The starting design is a 68-residue minibinder that lays its first and third helices against a mostly helical patch of a chorismate mutase domain-containing protein from Streptomyces. Every structure and change in binding described here is computed, not measured.

The target: MDSSTMTDTTEPEARMEEARGAIDRLDMGIIDLLAQRARISAGIQQSRISSGGPRTVFSREMDVLARYRNELGADGTQIAMNVLKLCRGGADPVDSSSRPTGDVL

The starting binder: GKEMTPEAREYAEILIDDELDLAKNKSAKQRRAILRAVRRVRRVMRETQDEAAISHAIDDLYDIAAKD

The two are predicted to dock like this:
């Protein structure tokens, strides 16, 4: 039936708002996955340190770069480089003022 | 063996820069050791494209940087 005459909202504007909302939800999901990845990576790094090994292995990181490039092209490589940097905790691993040094994952 | 891609070499330079920044917070002795290891990584990267050789040099840098 003729429901479009009941709202006065133009369909292009409503579709644009819906698309924007969908992008916002995707961005929130991407951010959450990155946070999860950072937590898992911290746990792996802690396990390596506890076993007397280095924090990371460069060949493993090269595999990650290749995976992103294979799926997303050159922009994917750039994204992966930043993801790896974030997950190494290099920016500010001790900025949590309440977190003790010995409590890293 | 497998050759390191230009993108991987760019990432290696980012890692080296991160280690140099972290070294600023180390003792003078440890900072000098890290600088020597960085020079070795850069020499290896200049001399070869072999991913295994470069990875070994970077992992040695990581081992040195983890000390002290």
């Amino acid at each position: 039936m003729d429901s479009s005459t009941m709202t006065d909202t133009t369909e292009p504007e409503a579709r644009m708002e819906e698309a924007r909302g969908a992008i916002d939800r995707l961005d929130m999901g991407i951010i959450d996955l990155l946070a999860q990845r950072a937590r898992i990576s911290a746990g792996i790094q802690q396990s390596r340190i506890s076993s007397g090994g280095p924090r990371t292995v460069f060949s493993r990181e090269m595999d990650v770069l290749a995976r992103y490039r294979n799926e997303l092209g050159a922009d994917g490589t750039q994204i992966a480089m930043n993801v790896l940097k974030l997950c190494r905790g290099g920016a500010d691993p001790v900025d949590s003022s309440s977190r003790p040094t010995g409590d890293v994952l | 063996g497998k050759e390191m891609t230009p993108e991987a070499r760019e990432y290696a330079e980012i890692l080296i820069d991160d280690e140099l920044d972290l070294a600023k917070n180390k003792s003078a002795k440890q900072r000098r050791a890290i600088l020597r290891a960085v020079r070795r990584v850069r020499r290896v990267m200049r001399e070869t494209q072999d991913e295994a050789a470069i990875s070994h040099a970077i992992d040695d840098l990581y081992d040195i940087a983890a000390k002290d």

On the binder's first helix, Tyr11 nestles among target Phe58, Met62, Leu65, Met81 and Leu84 and hydrogen-bonds to target Glu61. On either side, binder Glu7 and Asp18 form salt bridges with target Arg69 and Arg88, respectively. Binder Met4, Ala12, Leu15 and Ile58 gather around target Phe58. Each variant below alters the current lead, the best binder so far.

What do Tyr11Lys, Asp18Glu and Asp63Phe do together? They are predicted to impair binding, and no reliable pose emerges. Lysine may be a poor substitute for an aromatic ring in such greasy surroundings, though the other replacements could contribute.

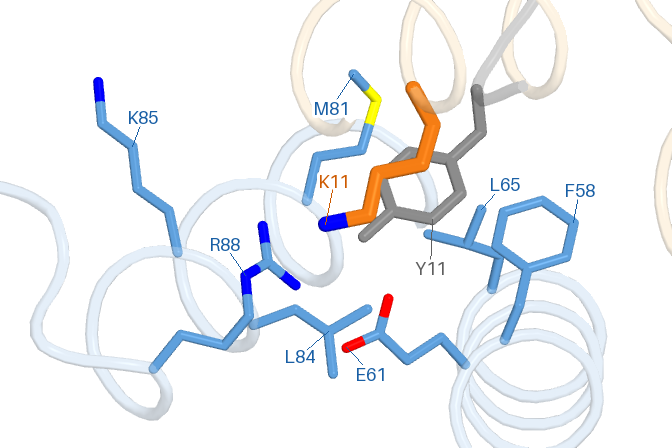
Tyr11Lys, with the old side chain gray, the new one orange, and target residues including Phe58, Glu61 and Met81 blue. Dashes in these pictures mark polar contacts in a single prediction; the text counts only contacts that most of the models share.

How about Asp18Val with Asn25Arg? This variant comes out ahead in the prediction and becomes the current lead. The salt bridge to target Arg88 disappears, and neither new residue makes a lasting contact. The binder shifts, however, bringing its Asp59 and Asp63 to target Arg55 and its Tyr62 to target Arg88, which may explain the gain.

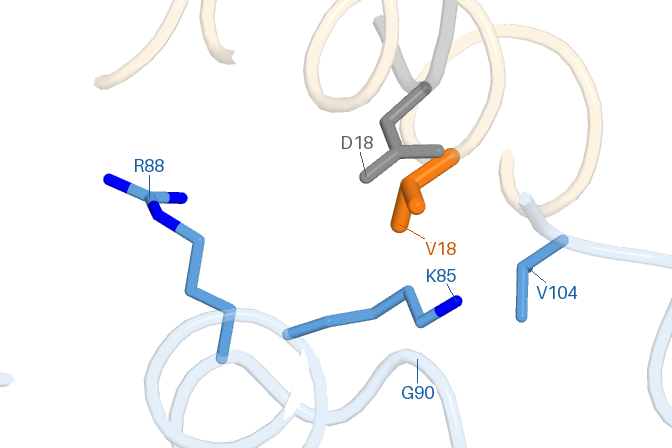
Asp18Val near target Lys85 and Arg88.

Where do Glu10Val, Ile14Arg and Asp59His take the design? Far behind in the prediction, with no dependable placement. Of the original residues, only Asp59 had appreciable contact, against target Arg55, so losing its negative charge is a plausible cause.

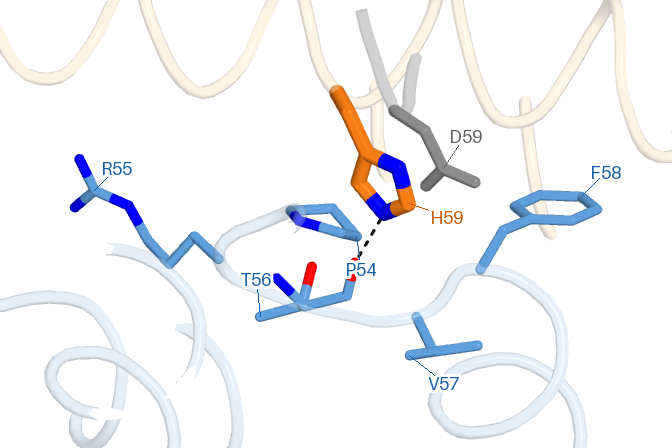
Asp59His beside target Arg55, Val57 and Phe58.

What follows from Met4Tyr, Ile14Met and Tyr62Trp? They are predicted to impair binding severely, leaving the pose uncertain. Met4 touched target Phe58, and Tyr62 hydrogen-bonded to target Arg88. Bulkier rings may fit neither spot.

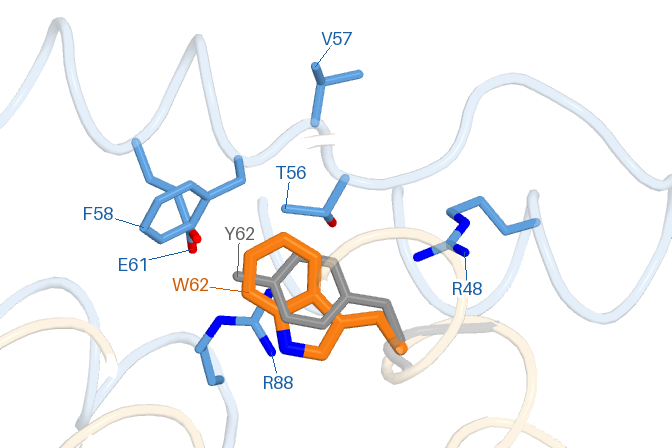
Tyr62Trp laid onto the earlier pose, near target Glu61 and Arg88.

How do Met4Phe, Glu7Tyr and Arg25Leu fare? They come out behind in the prediction, without a settled pose. Only Met4, in the loop before the first helix, had a steady partner, and its flexible chain may suit target Phe58 better than a rigid ring does.

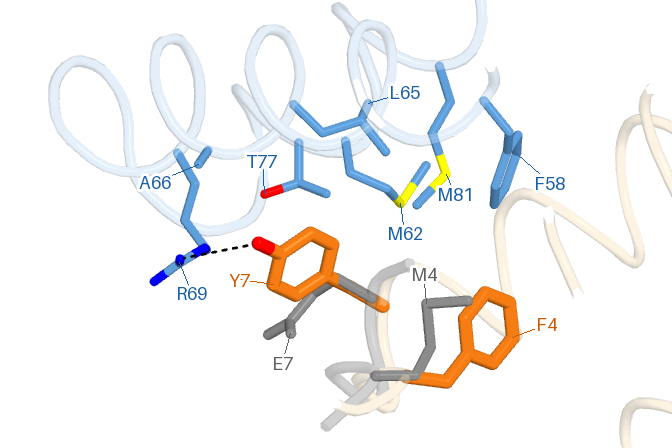
Glu7Tyr and Met4Phe with target Phe58, Met62 and Arg69.

And Glu51Arg with Asp63Pro? The pair is predicted to impair binding, and the binder cannot be placed with confidence. Glu51 had no regular contact, but Asp63 formed a salt bridge with target Arg55. Proline removes that charge and may distort the third helix.

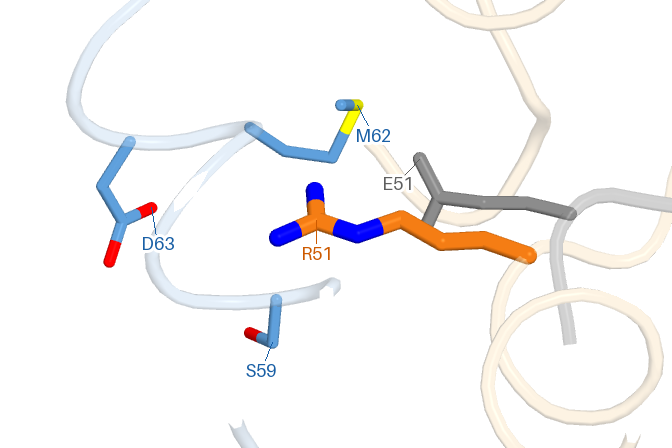
Glu51Arg near target Ser59 and Met62.

What happens with Leu15Ile and Glu51Leu? They are predicted to improve binding, and both carry forward. Ile15 keeps leucine's contact with target Phe58, while Leu51 reaches that ring as glutamate did not, plausibly enlarging the hydrophobic cluster. Binder Glu10 also gains a hydrogen bond to target Gln78, and binder Ile14 meets target Lys85.

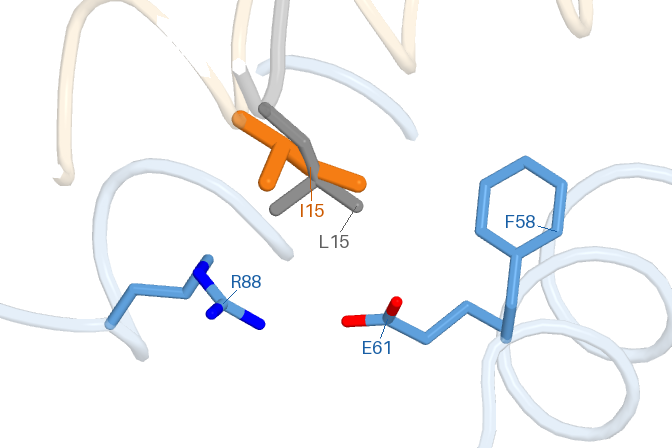
Leu15Ile with target Phe58, Glu61 and Arg88.

What if Ile15Leu and Val18Asp restore earlier residues, alongside Asp59Asn? The variant comes out behind in the prediction. Asp18 adds salt bridges to target Lys85 and Arg88, but binder Glu19 loses its own to the latter. Asn59 bonds to the target backbone at Arg55, whereas aspartate held it at Phe58. These changes may outweigh the new charge pairs.

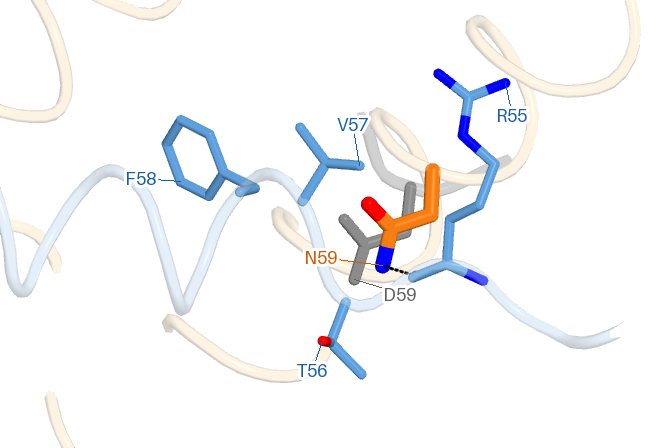
Asp59Asn along target Arg55, Thr56, Val57 and Phe58.

How does Glu10Ile with Tyr62Leu compare? It falls far behind in the prediction. Ile10 still touches target Met81 but cannot hydrogen-bond to target Gln78, and Leu62 gives up tyrosine's hydrogen bonds to target Glu61 and Arg88. Greasy contact alone seems a poor exchange.

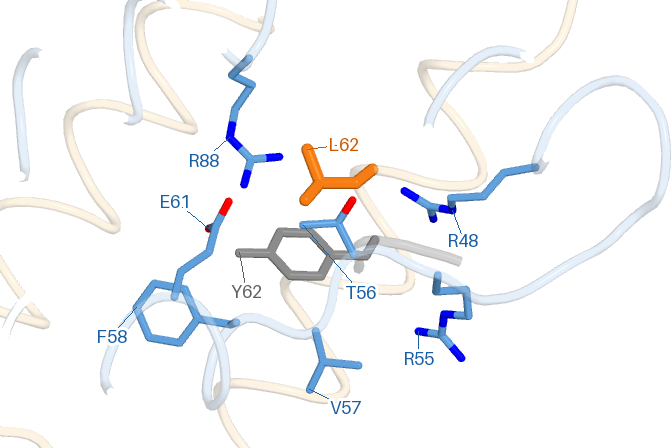
Tyr62Leu near target Thr56, Glu61 and Arg88.

What comes of Glu10Val, Ile14Arg, Val18Asp and Ser55Ala? Together they are predicted to improve binding, making this the current lead. Val10 loses the bond to target Gln78, but Arg14 gains one to target Asn82, and Asp18 pairs with target Lys85 and Arg88. Ala55, like serine, rests against target Phe58. Elsewhere, binder Tyr11 bonds to target Arg88 and binder Asp60 pairs with target Arg55. The first three replacements all appeared in losing variants that removed binder Asp59, hinting that this aspartate matters.

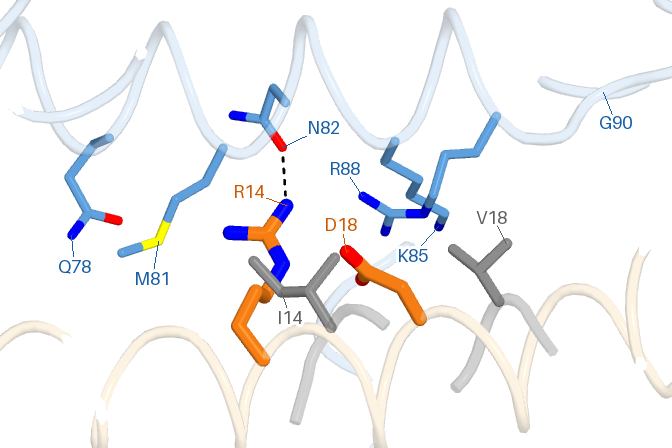
Val18Asp and Ile14Arg with target Asn82, Lys85 and Arg88.

What about Glu7Asp, Tyr11Leu, Ala55Leu and Asp59Tyr? This set is predicted to impair binding greatly and yields no trustworthy pose. It shortens the acid paired with target Arg69, removes the central tyrosine and puts more bulk beside target Phe58. Any of these could be responsible.

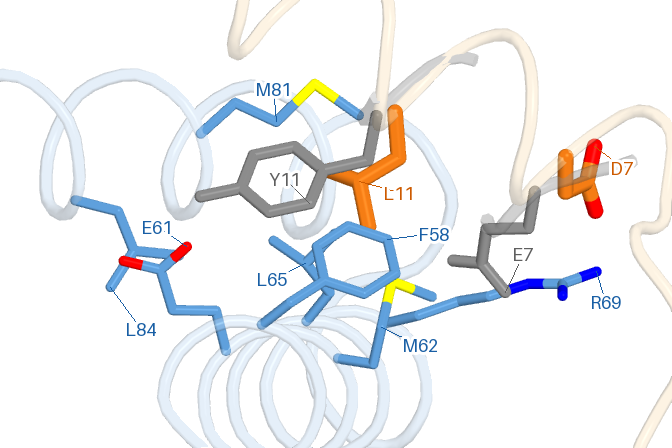
Tyr11Leu and Glu7Asp laid onto the earlier pose, near target Glu61, Leu65 and Arg69.

How does the design respond to Glu19Trp and Ala55Tyr? It comes out far behind in the prediction. Trp19 trades a salt bridge with target Arg88 for simple packing. Tyr55 reaches target Ser59 as well as Phe58, but binder Leu51 loses that ring and binder Asp59 loses target Val57, which suggests crowding.

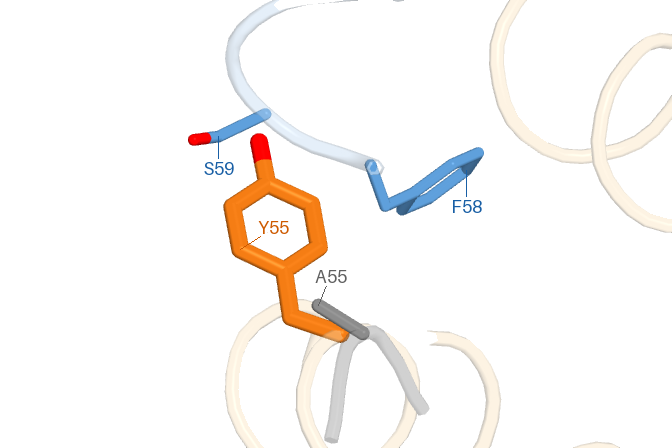
Ala55Tyr beside target Phe58 and Ser59.

What is the effect of Ala8Gly, Glu19Tyr and Ile58Val? The variant comes out ahead in the prediction and takes over as the current lead. Gly8 only grazes target Met62, where alanine packed, Tyr19 gives up the salt bridge to target Arg88, and Val58 stays against target Phe58. Binder Val10 settles onto target Met81, and binder Arg14 switches from target Asn82 to Gln78. These contacts do not clearly explain the gain.

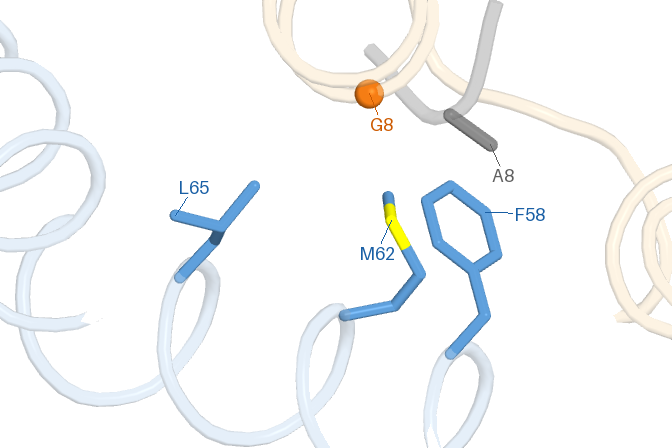
Ala8Gly with target Phe58, Met62 and Leu65.

Where does Ile15Glu with Tyr62Gln land? Behind the current lead in the prediction. Glu15 abandons target Phe58 and brings a negative charge near target Glu61, probably causing repulsion. Gln62 also loses tyrosine's hydrogen bond to that target glutamate.

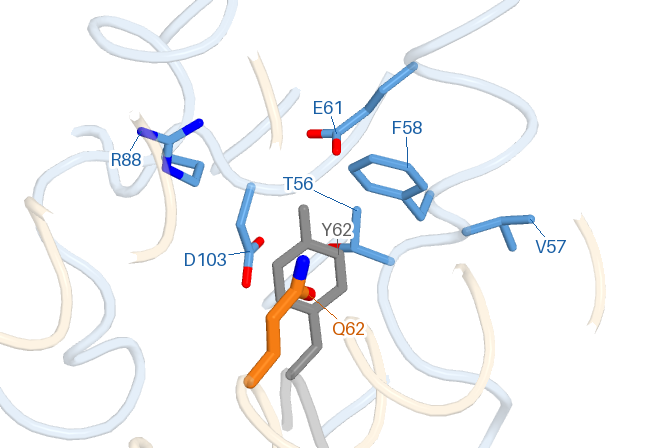
Tyr62Gln near target Val57, Glu61 and Arg88.

What do Tyr11Ile and Arg25Asn bring? They are predicted to impair binding sharply, with no convincing pose. Isoleucine cannot reproduce tyrosine's hydrogen bonds to target Glu61 and Arg88, and asparagine may be too short to reach the backbone of target Ala91, which Arg25 bonds to in the current lead.

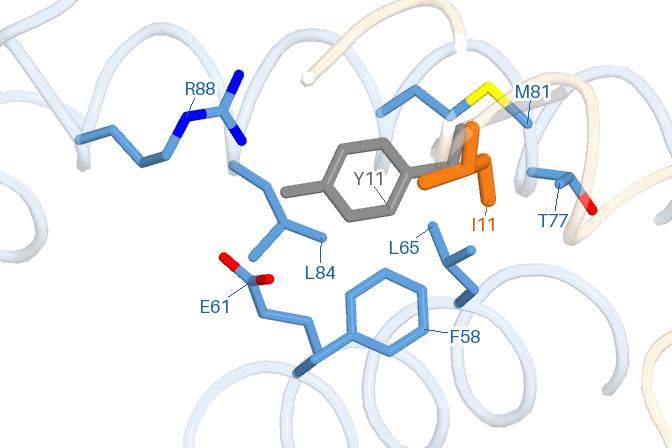
Tyr11Ile laid onto the earlier pose, among target Phe58, Glu61 and Leu84.

How do Asp18Trp and Tyr62Asn perform? They come out behind in the prediction. Trp18 forfeits the salt bridges to target Lys85 and Arg88 for glancing contact. Asn62 hydrogen-bonds to target Thr56 and Arg88 but lacks the ring's packing, so polarity alone may not suffice there.

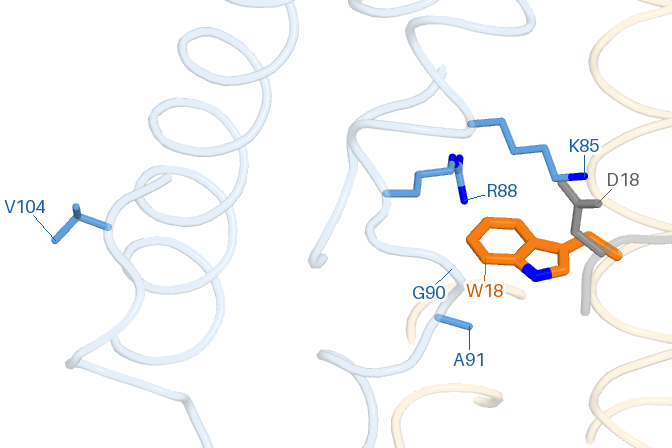
Asp18Trp near target Lys85, Arg88 and Ala91.

And Thr5Met, Tyr11His, Asp18Trp and Tyr62Pro together? They are predicted to impair binding heavily. In a shifted pose, Met5 finds new packing around target Met62 and Leu65, and His11 keeps most of tyrosine's contacts. But Trp18 loses the aspartate's salt bridges, Pro62 disengages, and binder Asp60 and Asp63 lose their bridges to target Arg55 and Arg48, respectively. Proline may be unsettling the third helix.

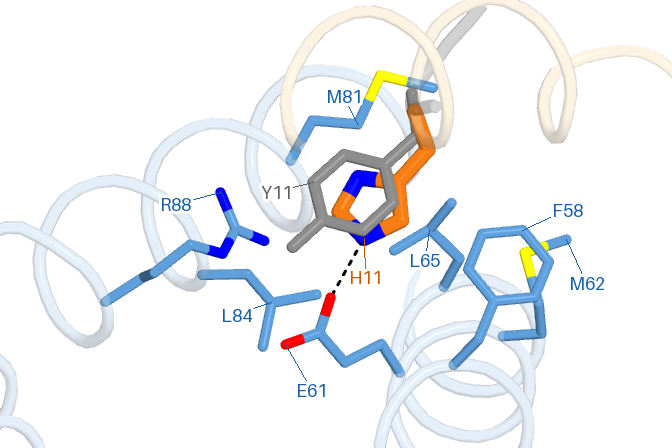
Tyr11His among target Phe58, Glu61, Leu65 and Met81.

The best design overall is therefore the variant that adds Ala8Gly, Glu19Tyr and Ile58Val, far ahead of the start in the prediction. It also carries Glu10Val, Ile14Arg, Leu15Ile, Asn25Arg, Glu51Leu and Ser55Ala, with Asp18 restored.

Its sequence: GKEMTPEGRVYAERIIDDYLDLAKRKSAKQRRAILRAVRRVRRVMRETQDLAAIAHAVDDLYDIAAKD

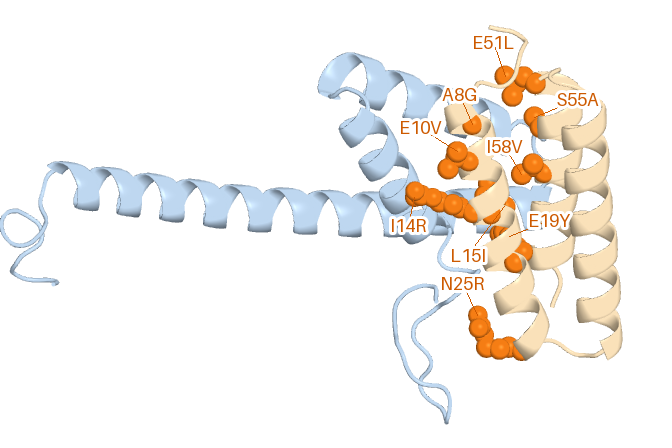
The final complex, with the target pale blue, the binder pale orange and side chains that differ from the start as orange spheres.

For this target, the predictions favor a hydrophobic center ringed by complementary charges, although no replacement is tested alone. Binder Tyr11 and Tyr62 appear to carry the interface, combining aromatic packing with hydrogen bonds to target Glu61, and every variant replacing either falls behind. Target Phe58 is best surrounded by modest nonpolar side chains, here binder Met4, Ala12, Ile15, Leu51, Ala55 and Val58.

At the rim, the predictions favor acids at binder positions 59, 60 and 63, facing target Arg55 and Arg48, with Asp59 also holding the target backbone. Binder Asp18 suits target Lys85 and Arg88, though valine works in an earlier context. Binder Glu7 pairs with target Arg69, while binder Arg14 and Arg25 supply long-reaching hydrogen bonds. The predictions argue against bulk at binder position 55, an acid at 15, tryptophan at 18 and proline in the third helix.